Side-chain changes in a nanobody against an XRE family regulator

The target is a DNA-binding XRE family transcriptional regulator from Verrucomicrobiaceae, or possibly one domain of it. The site is mostly helical, with exposed hydrophobic side chains and several acidic ones.

Target sequence: MERALVLILKRERERVGISATKLAEQIGISRTTITHLENDDARPTFWVLRKIAAGLKVDISECVVEALEAEVKAKPNKKR

Starting nanobody (VHH): EVQLVESGGGLVQAGGSLRLSCVASGITVSISLMAWYRQPPGNERDWVATITIKRTSYADSVKGRFTVSRDNAKNTLYLQMNSLEPEDTATYYCWDFKSDIWGQGTLVTVSS

This is the structural model for those sequences.
């Protein structure tokens, strides 16, 4: 779920067209924090994910729901 | 300290119904992002349903048969399970996103 959530937030950042550097400046965190999360080099905290979502003006609970749904579809399913 | 305690599991025939409860302490269920998961025997834990302050969401395999709800006065999350199938047999867990705390689980067995 955490990795899927990070990838959804990265998708939203790219859709808006804002760089990791610019987003970091707007929300008051280091750009390294964002780039390490996006590169799967750090485990996210809830606090950081909330700040990223707020900066992108997206609802983090909707992102979490999407991440959970994506993880179900990604698992092998013995039923068709 | 956050604690989640599931109950309501048991043995039920296919086509039957059960309601699971998850009593919480240390969080306020009415404003929490919480989920139900299940772990079938010998398998990994699978997501079942989520509730947020805005809405609910369900895995495709349970959609239309299961309903998540909550009772704010009792600080309790529910999972109403209808039209149960043998493949619903699992240990069911509630989970709180913010704290990343799991309950101990309650076993549901669906016999044909």
């Amino acid at each position: 779920m955490e990795r899927a959530l990070v990838l959804i937030l990265k998708r939203e950042r790219e859709r808006v067209g804002i760089s990791a550097t610019k987003l970091a400046e707007q929300i008051g965190i280091s750009r390294t924090t964002i780039t390490h999360l996006e590169n799967d080099d750090a485990r996210p905290t809830f606090w950081v994910l909330r700040k990223i979502a707020a900066g992108l003006k997206v609802d983090i609970s909707e992102c979490v729901v999407e991440a959970l749904e994506a993880e179900v579809k990604a698992k092998p399913n013995k039923k068709r | 300290e956050v604690q989640l305690v599931e109950s309501g599991g048991g043995l039920v025939q296919a086509g039957g119904s059960l309601r699971l409860s998850c009593v919480a302490s240390g969080i306020t269920v009415s404003i929490s992002l919480m989920a139900w998961y299940r772990q079938p025997p010998g398998n990994e834990r699978d997501w079942v349903a989520t509730i947020t302050i805005k809405r609910t969401s369900y895995a495709d395999s349970v959609k239309g048969r299961f309903t998540v709800s909550r009772d704010n006065a009792k600080n309790t999350l529910y999972l109403q399970m209808n039209s149960l199938e043998p493949e619903d047999t699992a240990t069911y867990y509630c989970w709180d996103f913010k704290s990343d705390i799991w309950g101990q689980g309650t076993l549901v067995t669906v016999s044909s």

Numbering is sequential along each chain and follows no antibody scheme. All structures and binding effects are evaluated in silico rather than measured. Each candidate carries changes to the nanobody and is compared with the parent sequence, the best design so far.

1. R55M replaces a CDR2 arginine that forms a salt bridge with target E62. The candidate is predicted to bind much more weakly, and no reliable complex emerges. Methionine is long but uncharged, so loss of the ion pair is the likely cause.

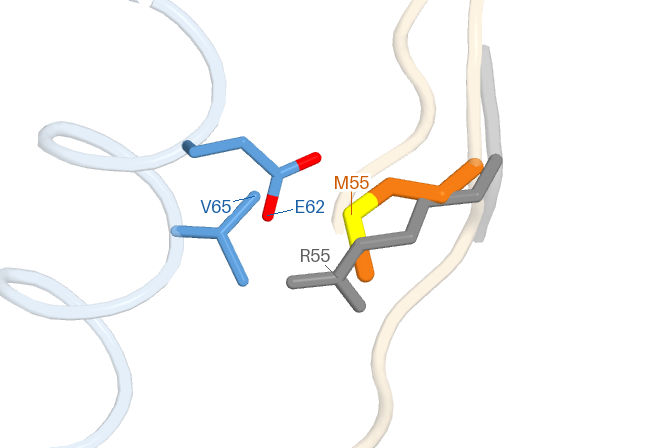
R55M laid onto the parent's pose near target E62 and V65, with the old side chain gray, the new one orange and target residues blue. Here and below, any dashes link polar atoms that lie close in one sampled model; some don't hold up in repeat predictions, and the text doesn't count them.

2. L33I alters a CDR1 leucine resting against target S61 and V64. It outperforms in silico and becomes the parent sequence. Isoleucine touches the same two residues, so the contacts do not explain the gain; its branching closer to the backbone may fit slightly differently.

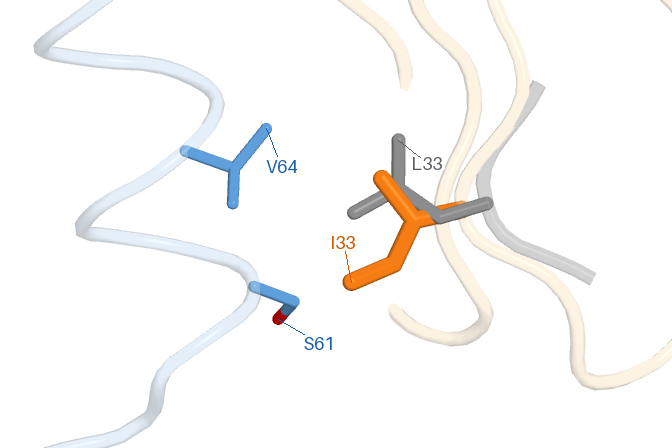
L33I with target S61 and V64.

3. T50Y+R55Y changes two CDR2 residues, a threonine touching target L68 and the arginine paired with E62. The pair is predicted to impair binding severely, leaving the pose uncertain. The salt bridge cannot form and two rings may crowd the interface, but these effects cannot be separated.

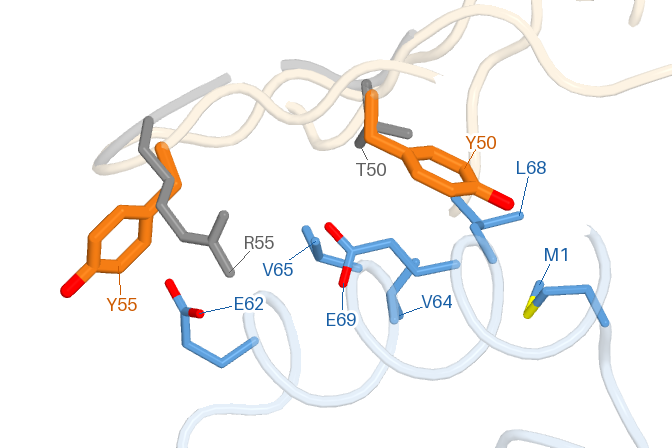
T50Y+R55Y laid onto the parent's pose, with target M1, E62, V64, V65, L68 and E69.

4. R55N puts a short amide in place of the arginine that reaches target E62. Binding is predicted to weaken sharply, with no dependable pose. As polar asparagine and nonpolar methionine both fall short, the position probably needs positive charge.

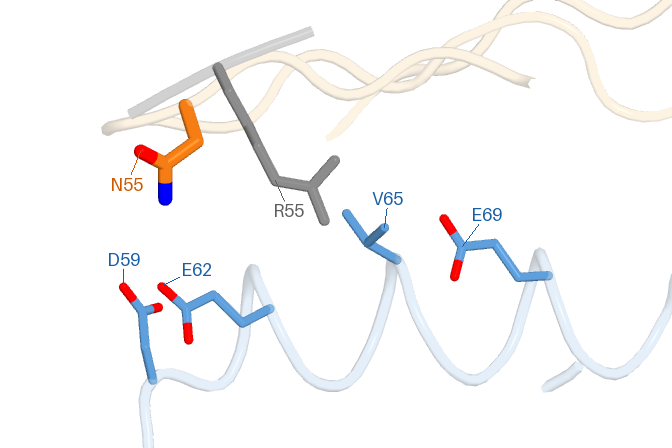
R55N with target D59, E62, V65 and E69.

5. S57N enlarges a CDR2 serine that hydrogen-bonds to target E69. This candidate underperforms by a wide margin in silico and cannot be placed reliably. Asparagine can also donate a hydrogen bond, which suggests that the small size or geometry of serine matters.

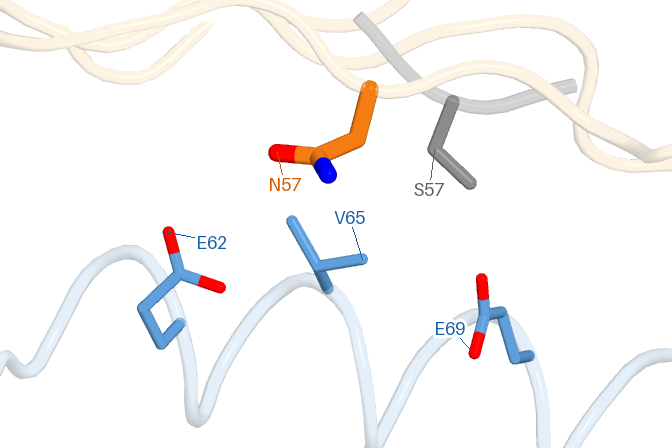
S57N with target E62, V65 and E69.

6. S57D+K98L replaces the serine bonded to target E69 and a CDR3 lysine lying against target F46. Much weaker binding is predicted, and the arrangement of the chains is unresolved. Aspartate could be repelled by E69, although this candidate alone cannot apportion the loss.

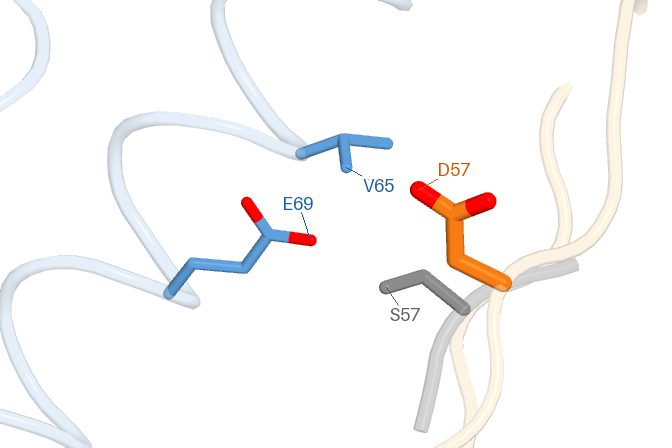
S57D with target V65 and E69.

7. K54P+K98I exchanges two lysines, one in CDR2 paired with target D59 and the other touching target F46. Together they are predicted to weaken binding greatly, and no trustworthy complex results. Proline removes a salt bridge and may distort the loop, while the share due to isoleucine is unknown.

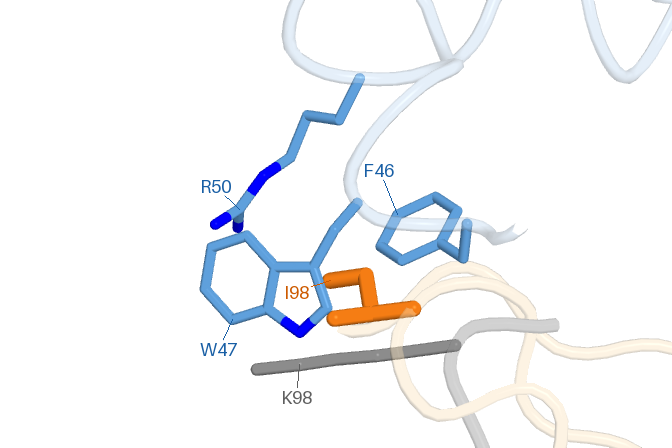
K98I with target F46, W47 and R50.

8. F97Y adds a hydroxyl to the CDR3 ring, which in the parent sequence sits among target M1, L5, F46, I60 and V64. The change is predicted to impair binding heavily, and the pose becomes uncertain. This hydrophobic pocket probably offers neither room nor a hydrogen-bond partner for the hydroxyl.

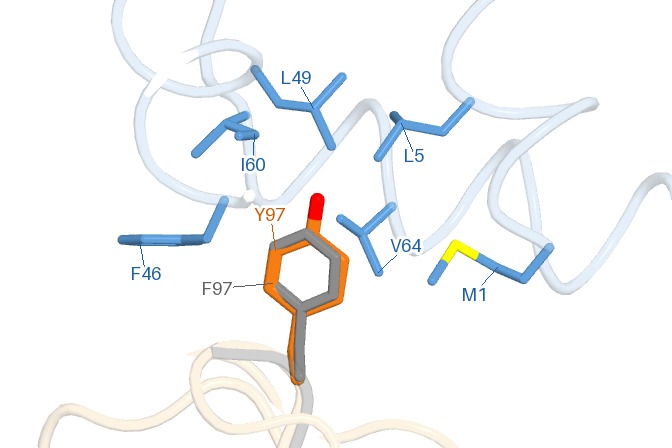
F97Y laid onto the parent's pose, with target M1, L5, F46, L49, I60 and V64.

9. T52V+R55I makes two CDR2 positions nonpolar, the threonine against target S61 and the arginine bridging to E62. In silico the candidate underperforms badly and has no settled position on the target. Losing arginine could suffice, given candidates 1 and 4, so little is learned about valine.

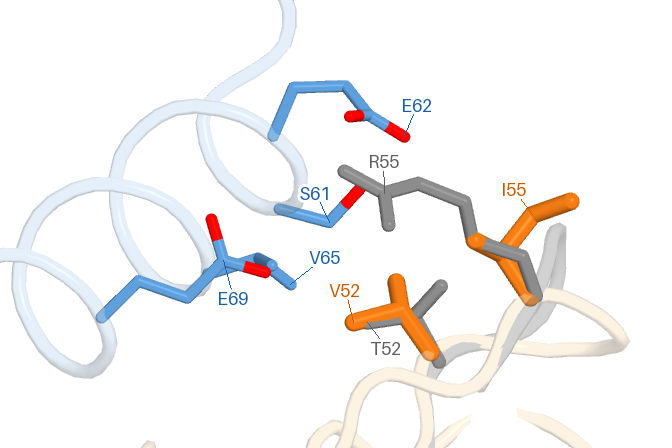
T52V+R55I laid onto the parent's pose, with target S61, E62, V65 and E69.

10. S57F+K98R substitutes a ring for the serine bonded to target E69 and arginine for the lysine against target F46. It is predicted to bind far more weakly, without a reliable pose. Phenylalanine is bulky and cannot supply the hydrogen bond, a plausible cause, though arginine may also contribute.

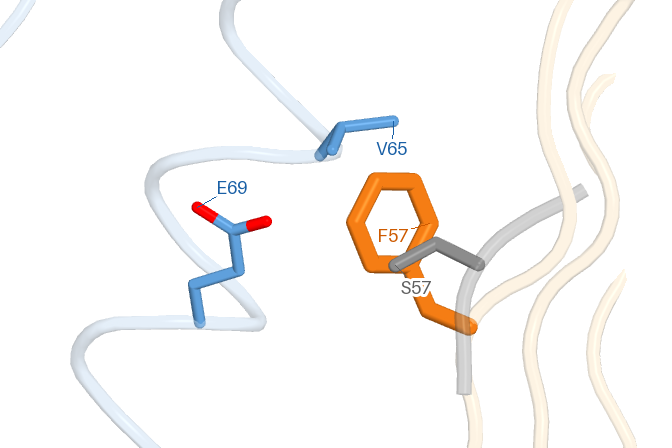
S57F with target V65 and E69.

11. T50M lengthens the side chain that meets target L68. The prediction is for much weaker binding and an ill-defined complex. Although methionine suits a leucine chemically, its long, unbranched shape may fit poorly where compact threonine sits.

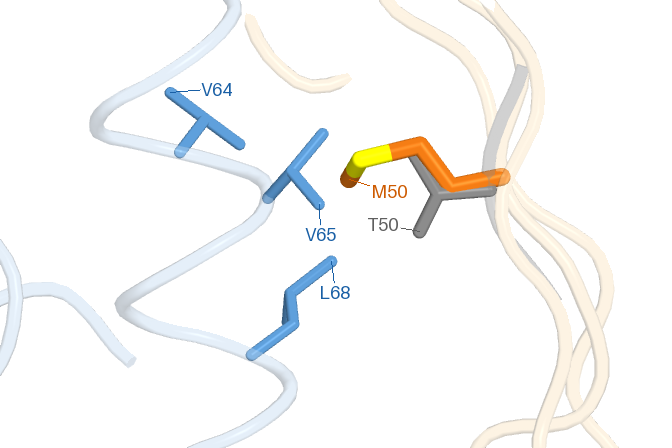
T50M with target V64, V65 and L68.

12. T50I+T52N replaces the threonines touching target L68 and S61, respectively. The combination is predicted to impair binding substantially, though it retains a defined pose. Binder I50 reaches target V64, V65 and L68, while binder N52 lies against S61 and hydrogen-bonds to its backbone, its side chain and E62. These added contacts do not explain the loss; one possibility is that asparagine disturbs the pairing of E62 with binder R55.

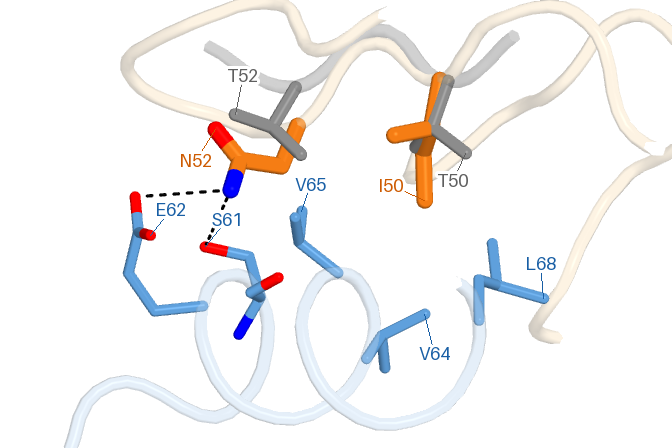
T50I+T52N with target S61, E62, V64, V65 and L68.

13. S57R+D100E changes the serine bonded to target E69 and a CDR3 aspartate close to the like-charged target E2. It strongly underperforms in silico, yielding no credible pose. Arginine could in principle pair with E69 but may be too large, and glutamate keeps the negative charge near E2. Neither effect is isolated.

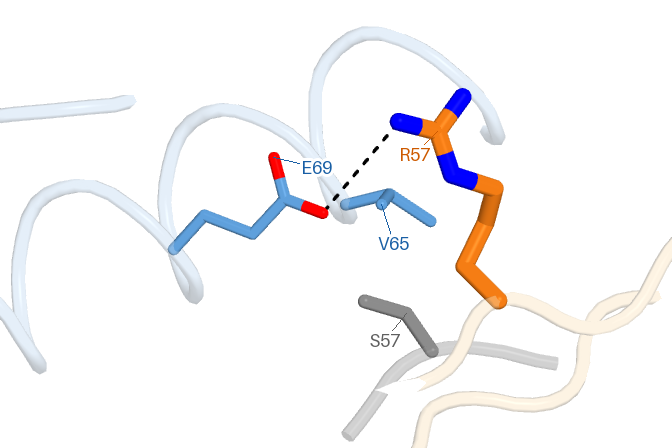
S57R with target V65 and E69.

14. K98L, alone this time, replaces the lysine against target F46. The candidate is predicted to bind more tightly and is the new parent sequence. Leucine packs against target W47 and R50, while binder W95 and D100 gain contact with F46. A nonpolar side chain probably suits the tryptophan and avoids a positive charge beside the arginine. The result also points to S57D as the cause of the loss in candidate 6.

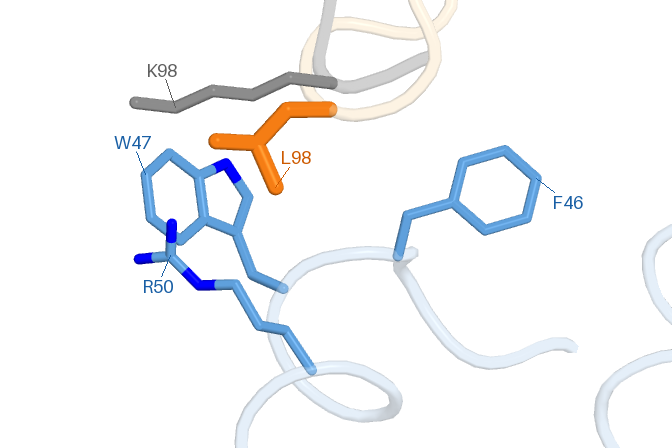
K98L with target F46, W47 and R50.

15. F97Y is tested on the new parent sequence, where the phenylalanine still contacts target M1, L5, F46, I60 and V64. Again it is predicted to weaken binding drastically, with no reliable pose. The repeat on a second background supports the inference that this pocket disfavors a hydroxyl.

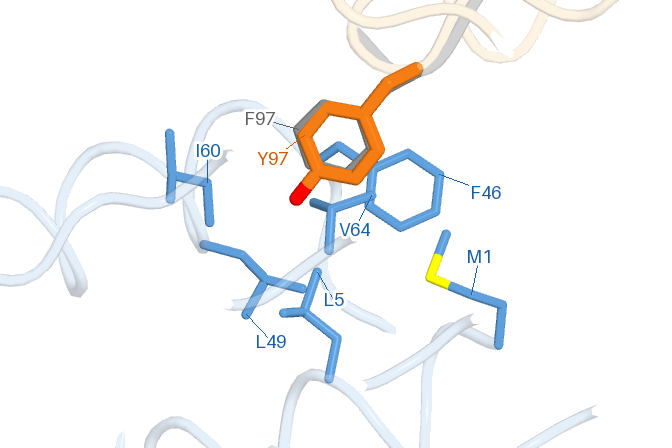
F97Y laid onto the parent's pose, among target M1, L5, F46, L49, I60 and V64.

16. D100M replaces the aspartate that now touches target F46. This candidate underperforms markedly in silico, and its placement is uncertain. The contacts offer no explanation, since methionine should suit an aromatic neighbor; aspartate may instead help shape CDR3.

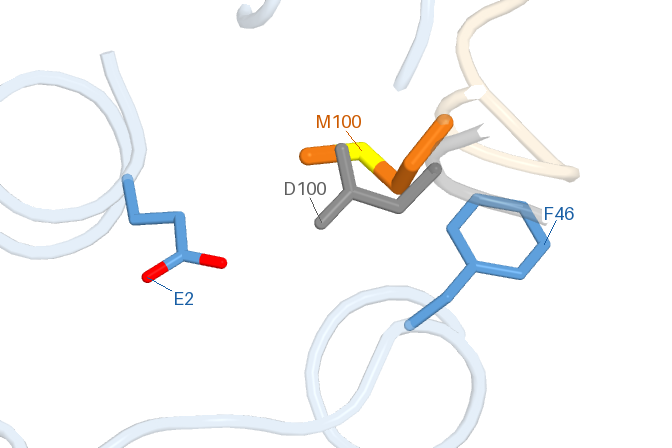
D100M with target E2 and F46.

17. I31T+T50I alters a CDR1 isoleucine with no persistent target contact and the threonine against target L68. The pair is predicted to strengthen binding and is carried forward. Binder T31 still makes no lasting contact, whereas I50 touches target V65 as well as L68. Binder R55 also gains V65, and I33 loses V64. Isoleucine plausibly adds hydrophobic surface while keeping threonine's branched shape, but an indirect effect of I31T cannot be excluded. The outcome casts suspicion on T52N in candidate 12.

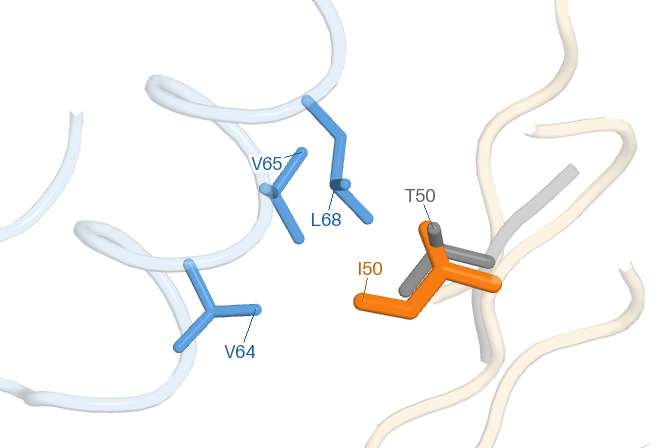
T50I with target V64, V65 and L68.

The best design overall is candidate 17, which carries I31T+L33I+T50I+K98L. It is predicted to bind much more tightly than the starting nanobody, with moderate confidence in the modelled interface.

Final sequence: EVQLVESGGGLVQAGGSLRLSCVASGITVSTSIMAWYRQPPGNERDWVAIITIKRTSYADSVKGRFTVSRDNAKNTLYLQMNSLEPEDTATYYCWDFLSDIWGQGTLVTVSS

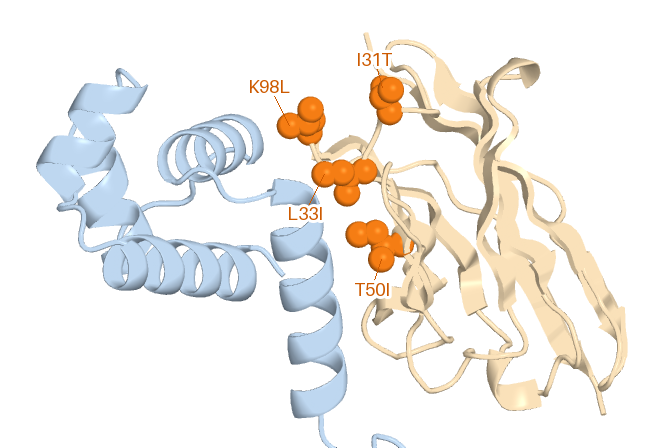
The final complex, with the target pale blue, the binder pale orange and side chains that differ from the start as orange spheres.

Against this target, the predictions favor a closely fitted hydrophobic core. Binder F97 occupies the pocket of target L5, F46, I60 and V64, flanked by binder W95 on M1 and F46. Leucine at binder position 98 suits target W47 and R50, and isoleucine at 33 is preferred to leucine beside target S61. A compact branched side chain at binder position 50 meets V65 and L68. The binder's framework W47, never varied, covers target L68, E69 and V72.

Around this core, the predictions favor keeping partners for the target's acidic residues: binder R55 for E62, the small hydroxyl of S57 for E69 and, on weaker evidence, K54 for D59. Binder D46 also pairs with target K78 but is untested. Changes to avoid are a neutral residue at binder position 55, larger side chains at 57, tyrosine at 97, methionine at 50 or 100, and probably asparagine at 52.